Designing a nanobody against a Flavobacteriaceae Hpt domain

The nanobody covers a mostly helical surface of an Hpt domain-containing protein from Flavobacteriaceae, where aromatic and aliphatic side chains lie among polar and charged ones. All structures and outcomes here come from computation, so they are plausible but untested.

Target sequence: MTEQPNLEYINQLSGDDMDFKQQFITILKEEFPLEKEVYYDHVENARLKQTADIVHKIKHKFNILGLHNSYEVAVRYEKELLEGRTHSETEFKSILKKVETYLDII

Starting nanobody: EVQLVESGGGLVQPGGSLRLSCAASGGTSGSYAWGWFRQAPGKEREFVAAIEVPYGLTAYADSVKGRFTISADNSKNTAYLQMNSLKPEDTAVYYCAKFYPGRSKDWGQGTLVTVSS

Backbone model:
Amino acid sequence: MTEQPNLEYINQLSGDDMDFKQQFITILKEEFPLEKEVYYDHVENARLKQTADIVHKIKHKFNILGLHNSYEVAVRYEKELLEGRTHSETEFKSILKKVETYLDII
Amino acid sequence: EVQLVESGGGLVQPGGSLRLSCAASGGTSGSYAWGWFRQAPGKEREFVAAIEVPYGLTAYADSVKGRFTISADNSKNTAYLQMNSLKPEDTAVYYCAKFYPGRSKDWGQGTLVTVSS
């Protein structure tokens, strides 16, 4: 994957308001780990519909962080899960790691 | 293609108040935000305020903090800018915008606000 997470969208919204920017980043830092834990729990227990539901929630954070190709992977994976397939699982997990790493260093 | 229409501009005395509205045609799911910008004669367009969906976080330019309040009614696809304690330097054409992750903003046509004694 050549795309990298970034704050371009958040910066556009904040103008010069650094409190807004920090609050938005804080929300992402707090929510993403919880959503990731829910994801792994559902995958571990083969709850494909519930996995699709949490993938649906997580994918919006990919767009917020400028990972638009990763968003499309999540859209495809969500559809696979609803149809009983998991072909995109490994790719999706690698994106989760990329986001986790990025959120840790910002 | 989303159309944005501002309203509520007008002439007001210093210290007065106005409420601007911005109505959008067409809905948007997922994450997005509303913004207000303004452009005074001879100046560049400047950021005034933004409110993001779904978290409701708000941002303001320093020059308007404490005087202006942005809000949104997402069921009506409408944003508002409450402008209190208006000053002559707030005179400008006010534009609303709608922001989306990964695409260009949609812009309204503007509404004129004149603050003059």

Numbering runs sequentially along each chain, without an antibody scheme. Every mutation is in the binder, and each design is compared with the reference, the best design so far.

What does Y100A do in CDR3, where Tyr100 only grazes target Tyr9? Predicted affinity falls. Alanine grazes the same residue, and a few contacts appear elsewhere, so the interface offers no clear explanation.

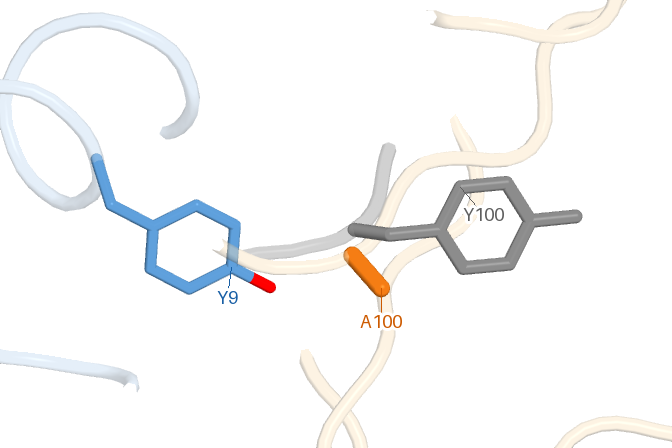
Y100A beside target Tyr9, with the old side chain gray, the new one orange and target residues blue. Each close-up shows one of several predicted models, with close polar atoms joined by dashes; the text counts only contacts that most of the models share.

What happens when CDR3 takes F99W and P101M? Phe99 rests on target Gln12 and Leu13, and Pro101 on target Tyr9 and Asn63. Predicted affinity drops sharply, and no reliable binding pose emerges. Two enlargements together may be hard to accommodate.

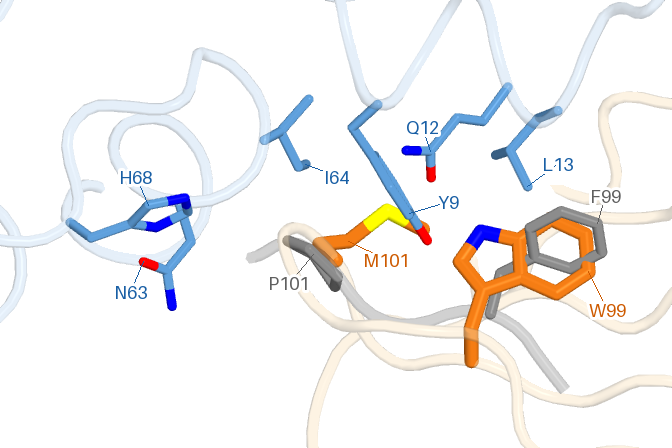
F99W and P101M, laid onto the reference pose, near target Tyr9, Gln12, Leu13 and Asn63.

How does F99W fare with G102S, which replaces a CDR3 glycine that brushes target His68? Predicted affinity decreases greatly. The binder sits differently, with Trp99 against target Phe20 and hydrogen-bonded to the Leu13 backbone, while Ser102 skims target Gln12.

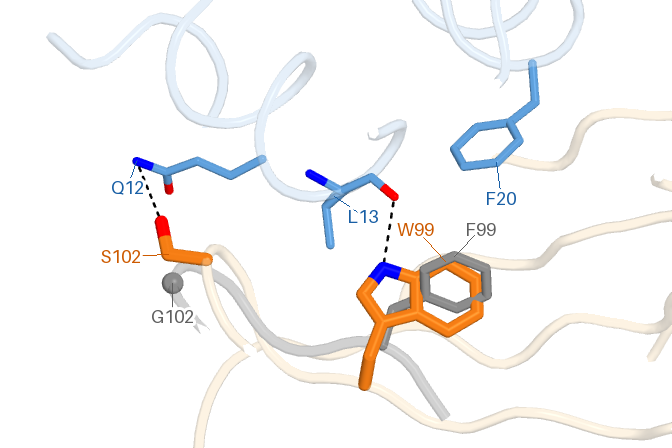
F99W and G102S near target Gln12, Leu13 and Phe20, with the old binder laid onto the new pose.

What about F99W alone, at the contact with target Gln12 and Leu13? Predicted affinity rises, and this design becomes the reference. Trp99 lies against target Tyr9 and Leu13 and hydrogen-bonds to Gln12, while binder Tyr32 gains a backbone hydrogen bond to Tyr9. The indole probably helps by offering both a broader face and a hydrogen-bond donor. The two preceding losses therefore seem to involve the partner mutations.

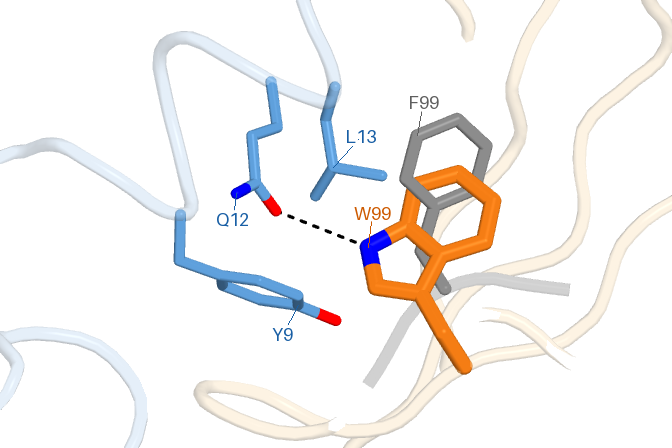
F99W among target Tyr9, Gln12 and Leu13.

What follows from A33R in CDR1, where Ala33 sits against target Leu13? Predicted affinity falls steeply, leaving no dependable pose. A long, charged side chain is probably a poor fit for this close hydrophobic contact.

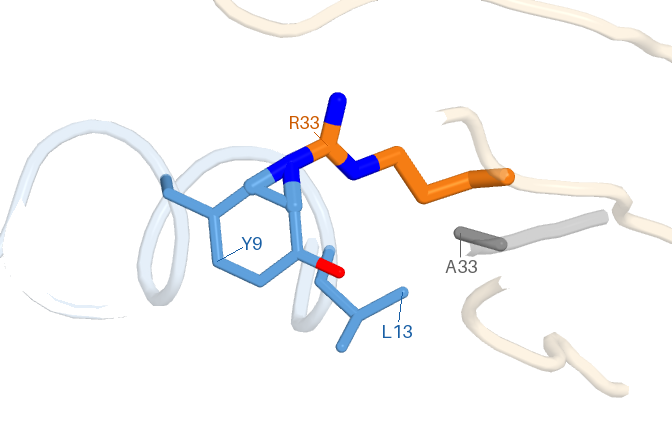
A33R near target Tyr9 and Leu13.

What if A33G removes that methyl group from target Leu13, while G102K adds a side chain near target His68? There is a large decrease in predicted affinity. Lys102 meets His68 and forms a salt bridge with target Glu72, but the pose shifts, Gly33 gives up Leu13, and binder Tyr32 and Trp99 lose their contacts with target Tyr9. The salt bridge apparently cannot repay these losses.

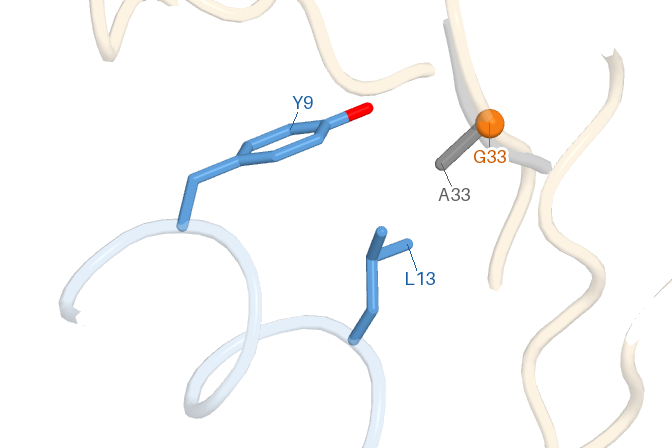
A33G near target Tyr9 and Leu13.

How do Y32T in CDR1 and T58S in CDR2 affect binding? Tyr32 makes a backbone hydrogen bond to target Tyr9, and Thr58 lightly touches target Asp17 and Phe20. Predicted affinity falls a long way. Ser58 keeps the light contacts, but Thr32 loses the bond, and binder Glu52 and Tyr55 lose packing on target Phe20 and Glu31, respectively. The loops may have resettled, though neither mutation is isolated.

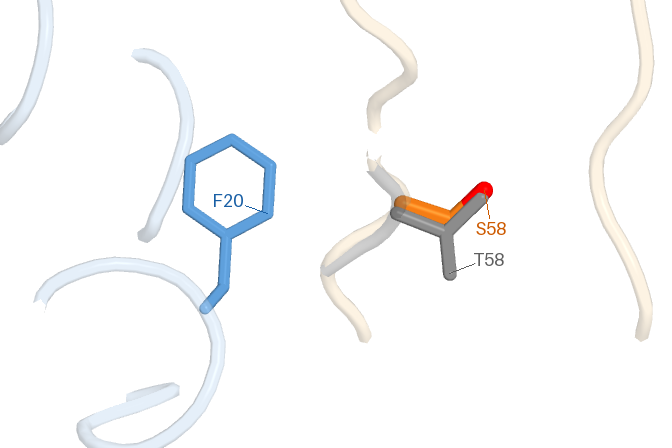
T58S beside target Phe20.

What comes of Y55V with L57F in CDR2? Tyr55 covers target Phe24, Ile27 and Glu31 and hydrogen-bonds to Glu31 and Lys61, while Leu57 nestles among target Phe20, Gln23, Phe24 and Ile27. Predicted affinity decreases sharply, and the binder cannot be placed with confidence. Valine lacks tyrosine's reach and hydroxyl, and phenylalanine may crowd its site.

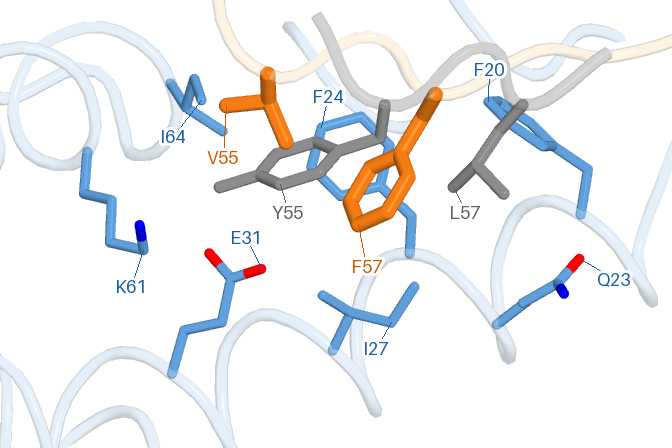
Y55V and L57F near target Phe20, Phe24, Ile27 and Glu31.

What is the effect of A33I and P101I? Ala33 touches target Leu13, and Pro101 now touches target Tyr9, Asn63 and Ile64. Predicted affinity again drops far, with no trustworthy pose. Either branched side chain could be too bulky for its place.

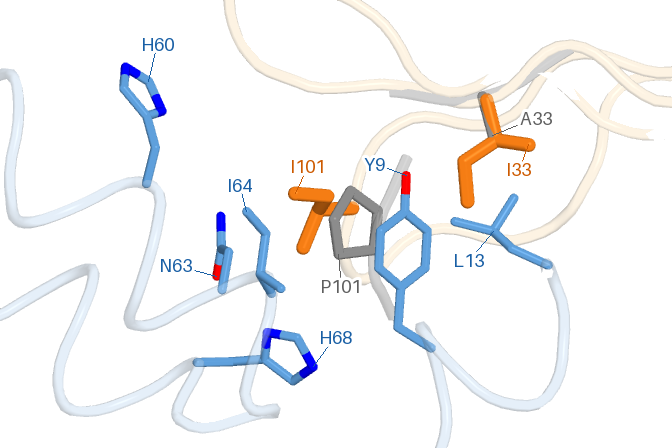
A33I and P101I, laid onto the reference pose, near target Tyr9, Leu13, Asn63 and Ile64.

And Y55N with P101A, replacing the ring that reaches target Glu31 and Lys61 and the proline against target Tyr9, Asn63 and Ile64? The predicted affinity is much lower. Ala101 keeps all of proline's partners, whereas Asn55 retains only target Ile27, which casts more suspicion on position 55.

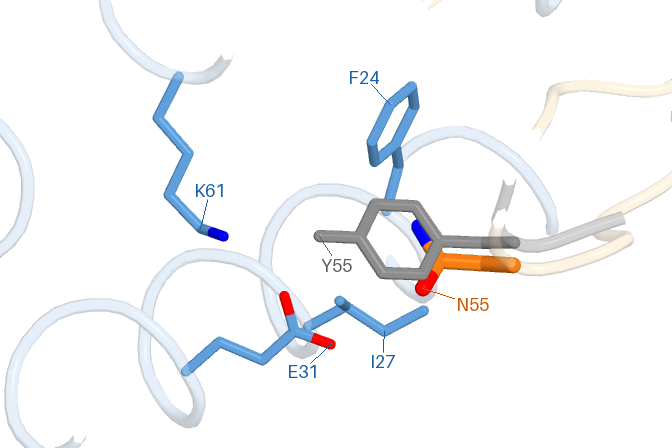
Y55N near target Phe24, Ile27, Glu31 and Lys61.

What does Y55M do by itself, at the same site over target Phe24, Ile27, Glu31 and Lys61? Predicted affinity falls heavily. Methionine still lies on Phe24 and Ile27 but makes neither hydrogen bond, and binder Glu52 loses target Phe20. Hydrophobic contact alone seems insufficient here, as tyrosine supplies both a ring and a polar tip.

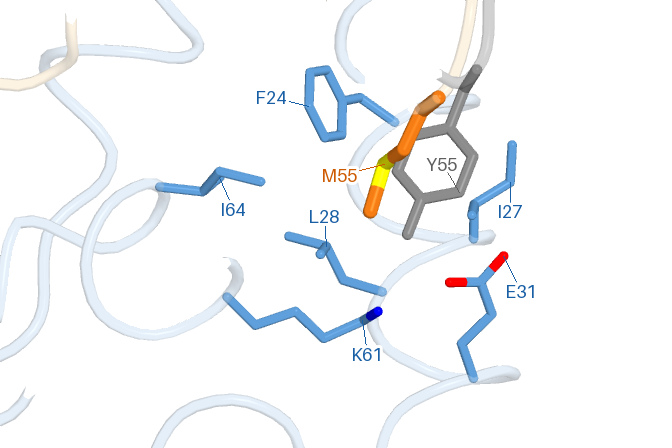
Y55M near target Phe24, Ile27, Glu31 and Lys61.

How does the binder respond to G30E and P101Y? Gly30 in CDR1 skims target His60, and Pro101 meets target Tyr9, Asn63 and Ile64. Predicted affinity decreases. Glu30 finds no stable partner, Tyr101 and binder Ser31 both miss Ile64, and binder Tyr32 loses its bond to Tyr9. The added bulk may displace CDR1.

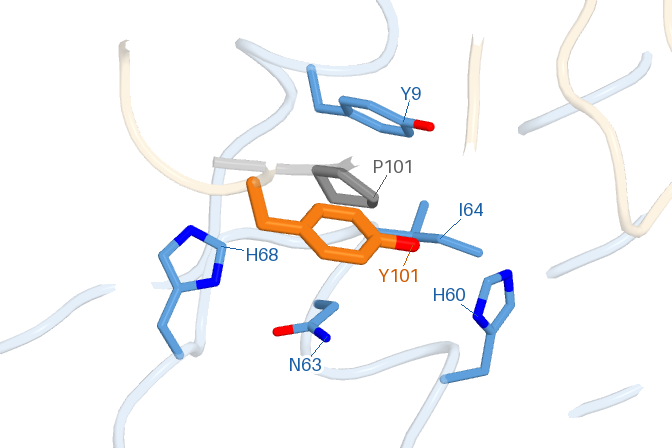
P101Y near target Tyr9, His60, Asn63 and Ile64.

What results from E52Y with P101M? Glu52 in CDR2 lies against target Leu13, Phe20 and Phe24, and Pro101 against target Tyr9, Asn63 and Ile64. Predicted affinity increases, and both mutations enter the reference. Tyr52 spans target Tyr9, Leu13, Phe24 and Ile64, while Met101 reaches target Tyr71 and makes a backbone hydrogen bond to Asn63. Binder Phe47 gains target Leu13 and Ser14, although Tyr55 loses its bond to target Lys61. A ring plausibly suits this hydrophobic patch better than a carboxylate, but the credit cannot be divided.

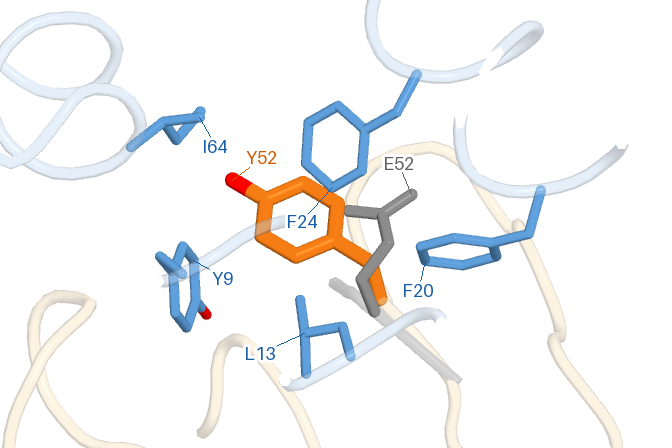
E52Y among target Tyr9, Leu13, Phe20, Phe24 and Ile64.

What about Y52L with G102E? Tyr52 bridges target Tyr9, Leu13, Phe24 and Ile64, and Gly102 grazes target Tyr9, Asn63 and His68. Predicted affinity falls markedly. Leu52 misses Tyr9, Glu102 has no lasting contact, and framework Phe47 comes away from target Leu13, Ser14 and Gly15. Leucine may fill the patch less fully, though the glutamate could also be responsible.

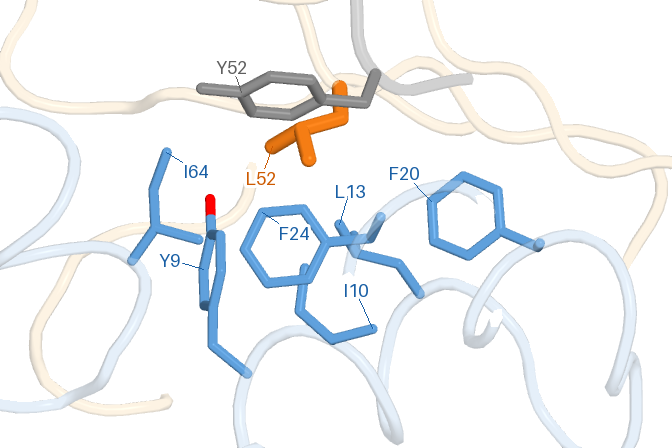
Y52L near target Tyr9, Leu13, Phe24 and Ile64.

How do G102S and R103S fare in CDR3, where Gly102 brushes target Tyr9, Asn63 and His68, and Arg103 leans on His68? Predicted affinity rises, making this design the reference. Ser103 keeps His68, while Ser102 settles against Tyr9 and Asn63 and hydrogen-bonds to both the backbone and side chain of Asn63. These bonds probably help. G102S was earlier part of a large loss, so its value may depend on its neighbors.

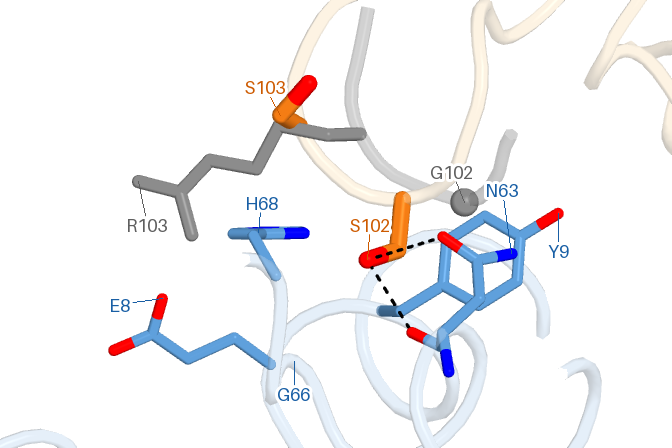
G102S and R103S near target Tyr9, Asn63 and His68.

What happens with Y32N and S102N? Tyr32 now packs against and hydrogen-bonds to target His60, and Ser102 is bonded to target Asn63. A decrease in predicted affinity follows. Asn32 has no steady partner, and Asn102 merely grazes target His68. Although polar, asparagine seems unable to reproduce the geometry at either site.

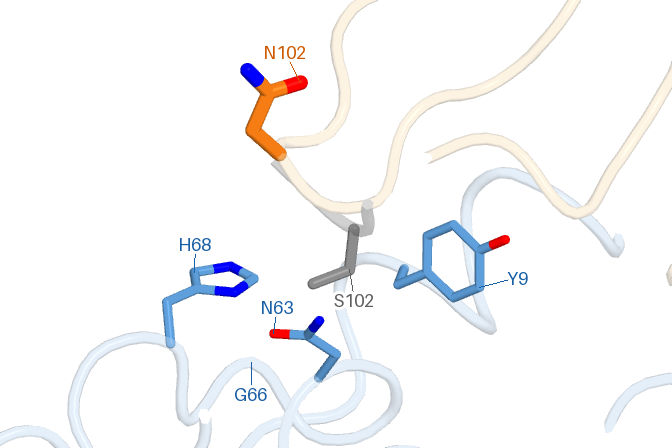
S102N near target Tyr9, Asn63 and His68.

What does T58D do, given that Thr58 only lightly touches target Asp17 and Phe20? Predicted affinity falls. Asp58 keeps those faint contacts, but CDR3 rearranges: despite some new contacts, Met101 loses target Tyr71 and Ser102 loses some hydrogen bonds to target Asn63. Repulsion from Asp17 is possible, though the contacts do not explain this distant change.

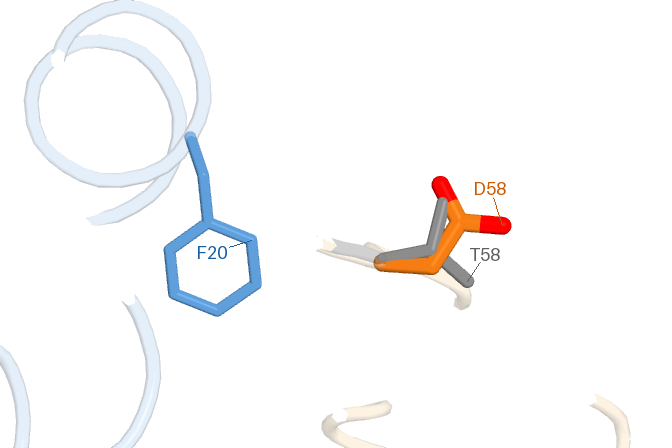
T58D beside target Phe20.

The best design overall carries E52Y, F99W, P101M, G102S and R103S. Its predicted affinity is far higher than that of the starting nanobody, and its interface is modelled with confidence.

Final nanobody: EVQLVESGGGLVQPGGSLRLSCAASGGTSGSYAWGWFRQAPGKEREFVAAIYVPYGLTAYADSVKGRFTISADNSKNTAYLQMNSLKPEDTAVYYCAKWYMSSSKDWGQGTLVTVSS

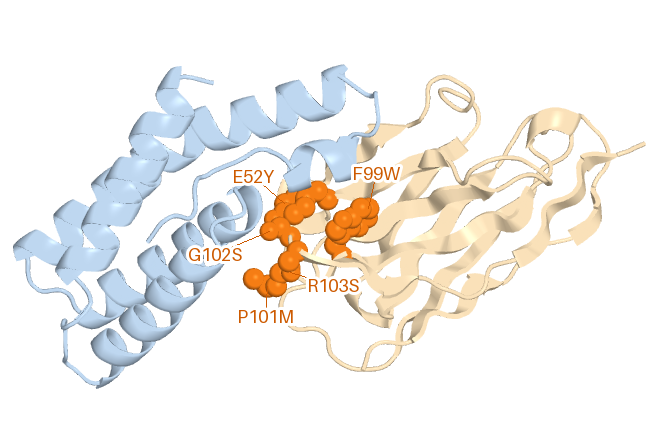
The final complex, with the target pale blue, the binder pale orange and side chains that differ from the start as orange spheres.

For this target, the predictions favor aromatic side chains over its hydrophobic surface, with hydrogen bonds at the edges. Binder Trp99 covers target Tyr9 and Leu13 and bonds to Gln12, Tyr52 extends across to target Phe24 and Ile64, and Tyr55 joins packing on target Phe24 and Ile27 to a bond with Glu31. Binder Leu57 and Phe47 complete the cover, alongside a small Ala33 against target Leu13. At the rim, binder Tyr32 meets target His60, Tyr60 and Lys65 hold target Asp17, Met101 reaches target Tyr71, and small serines at 102 and 103 engage target Asn63 and His68.

The predictions disfavor replacing binder Tyr55, putting arginine at 33 or aspartate at 58, and trimming Tyr100, despite its faint contact. With less certainty, because the mutations came in pairs, they also disfavor glycine or isoleucine at 33, smaller residues at 32, leucine at 52, and anything larger than serine at 102.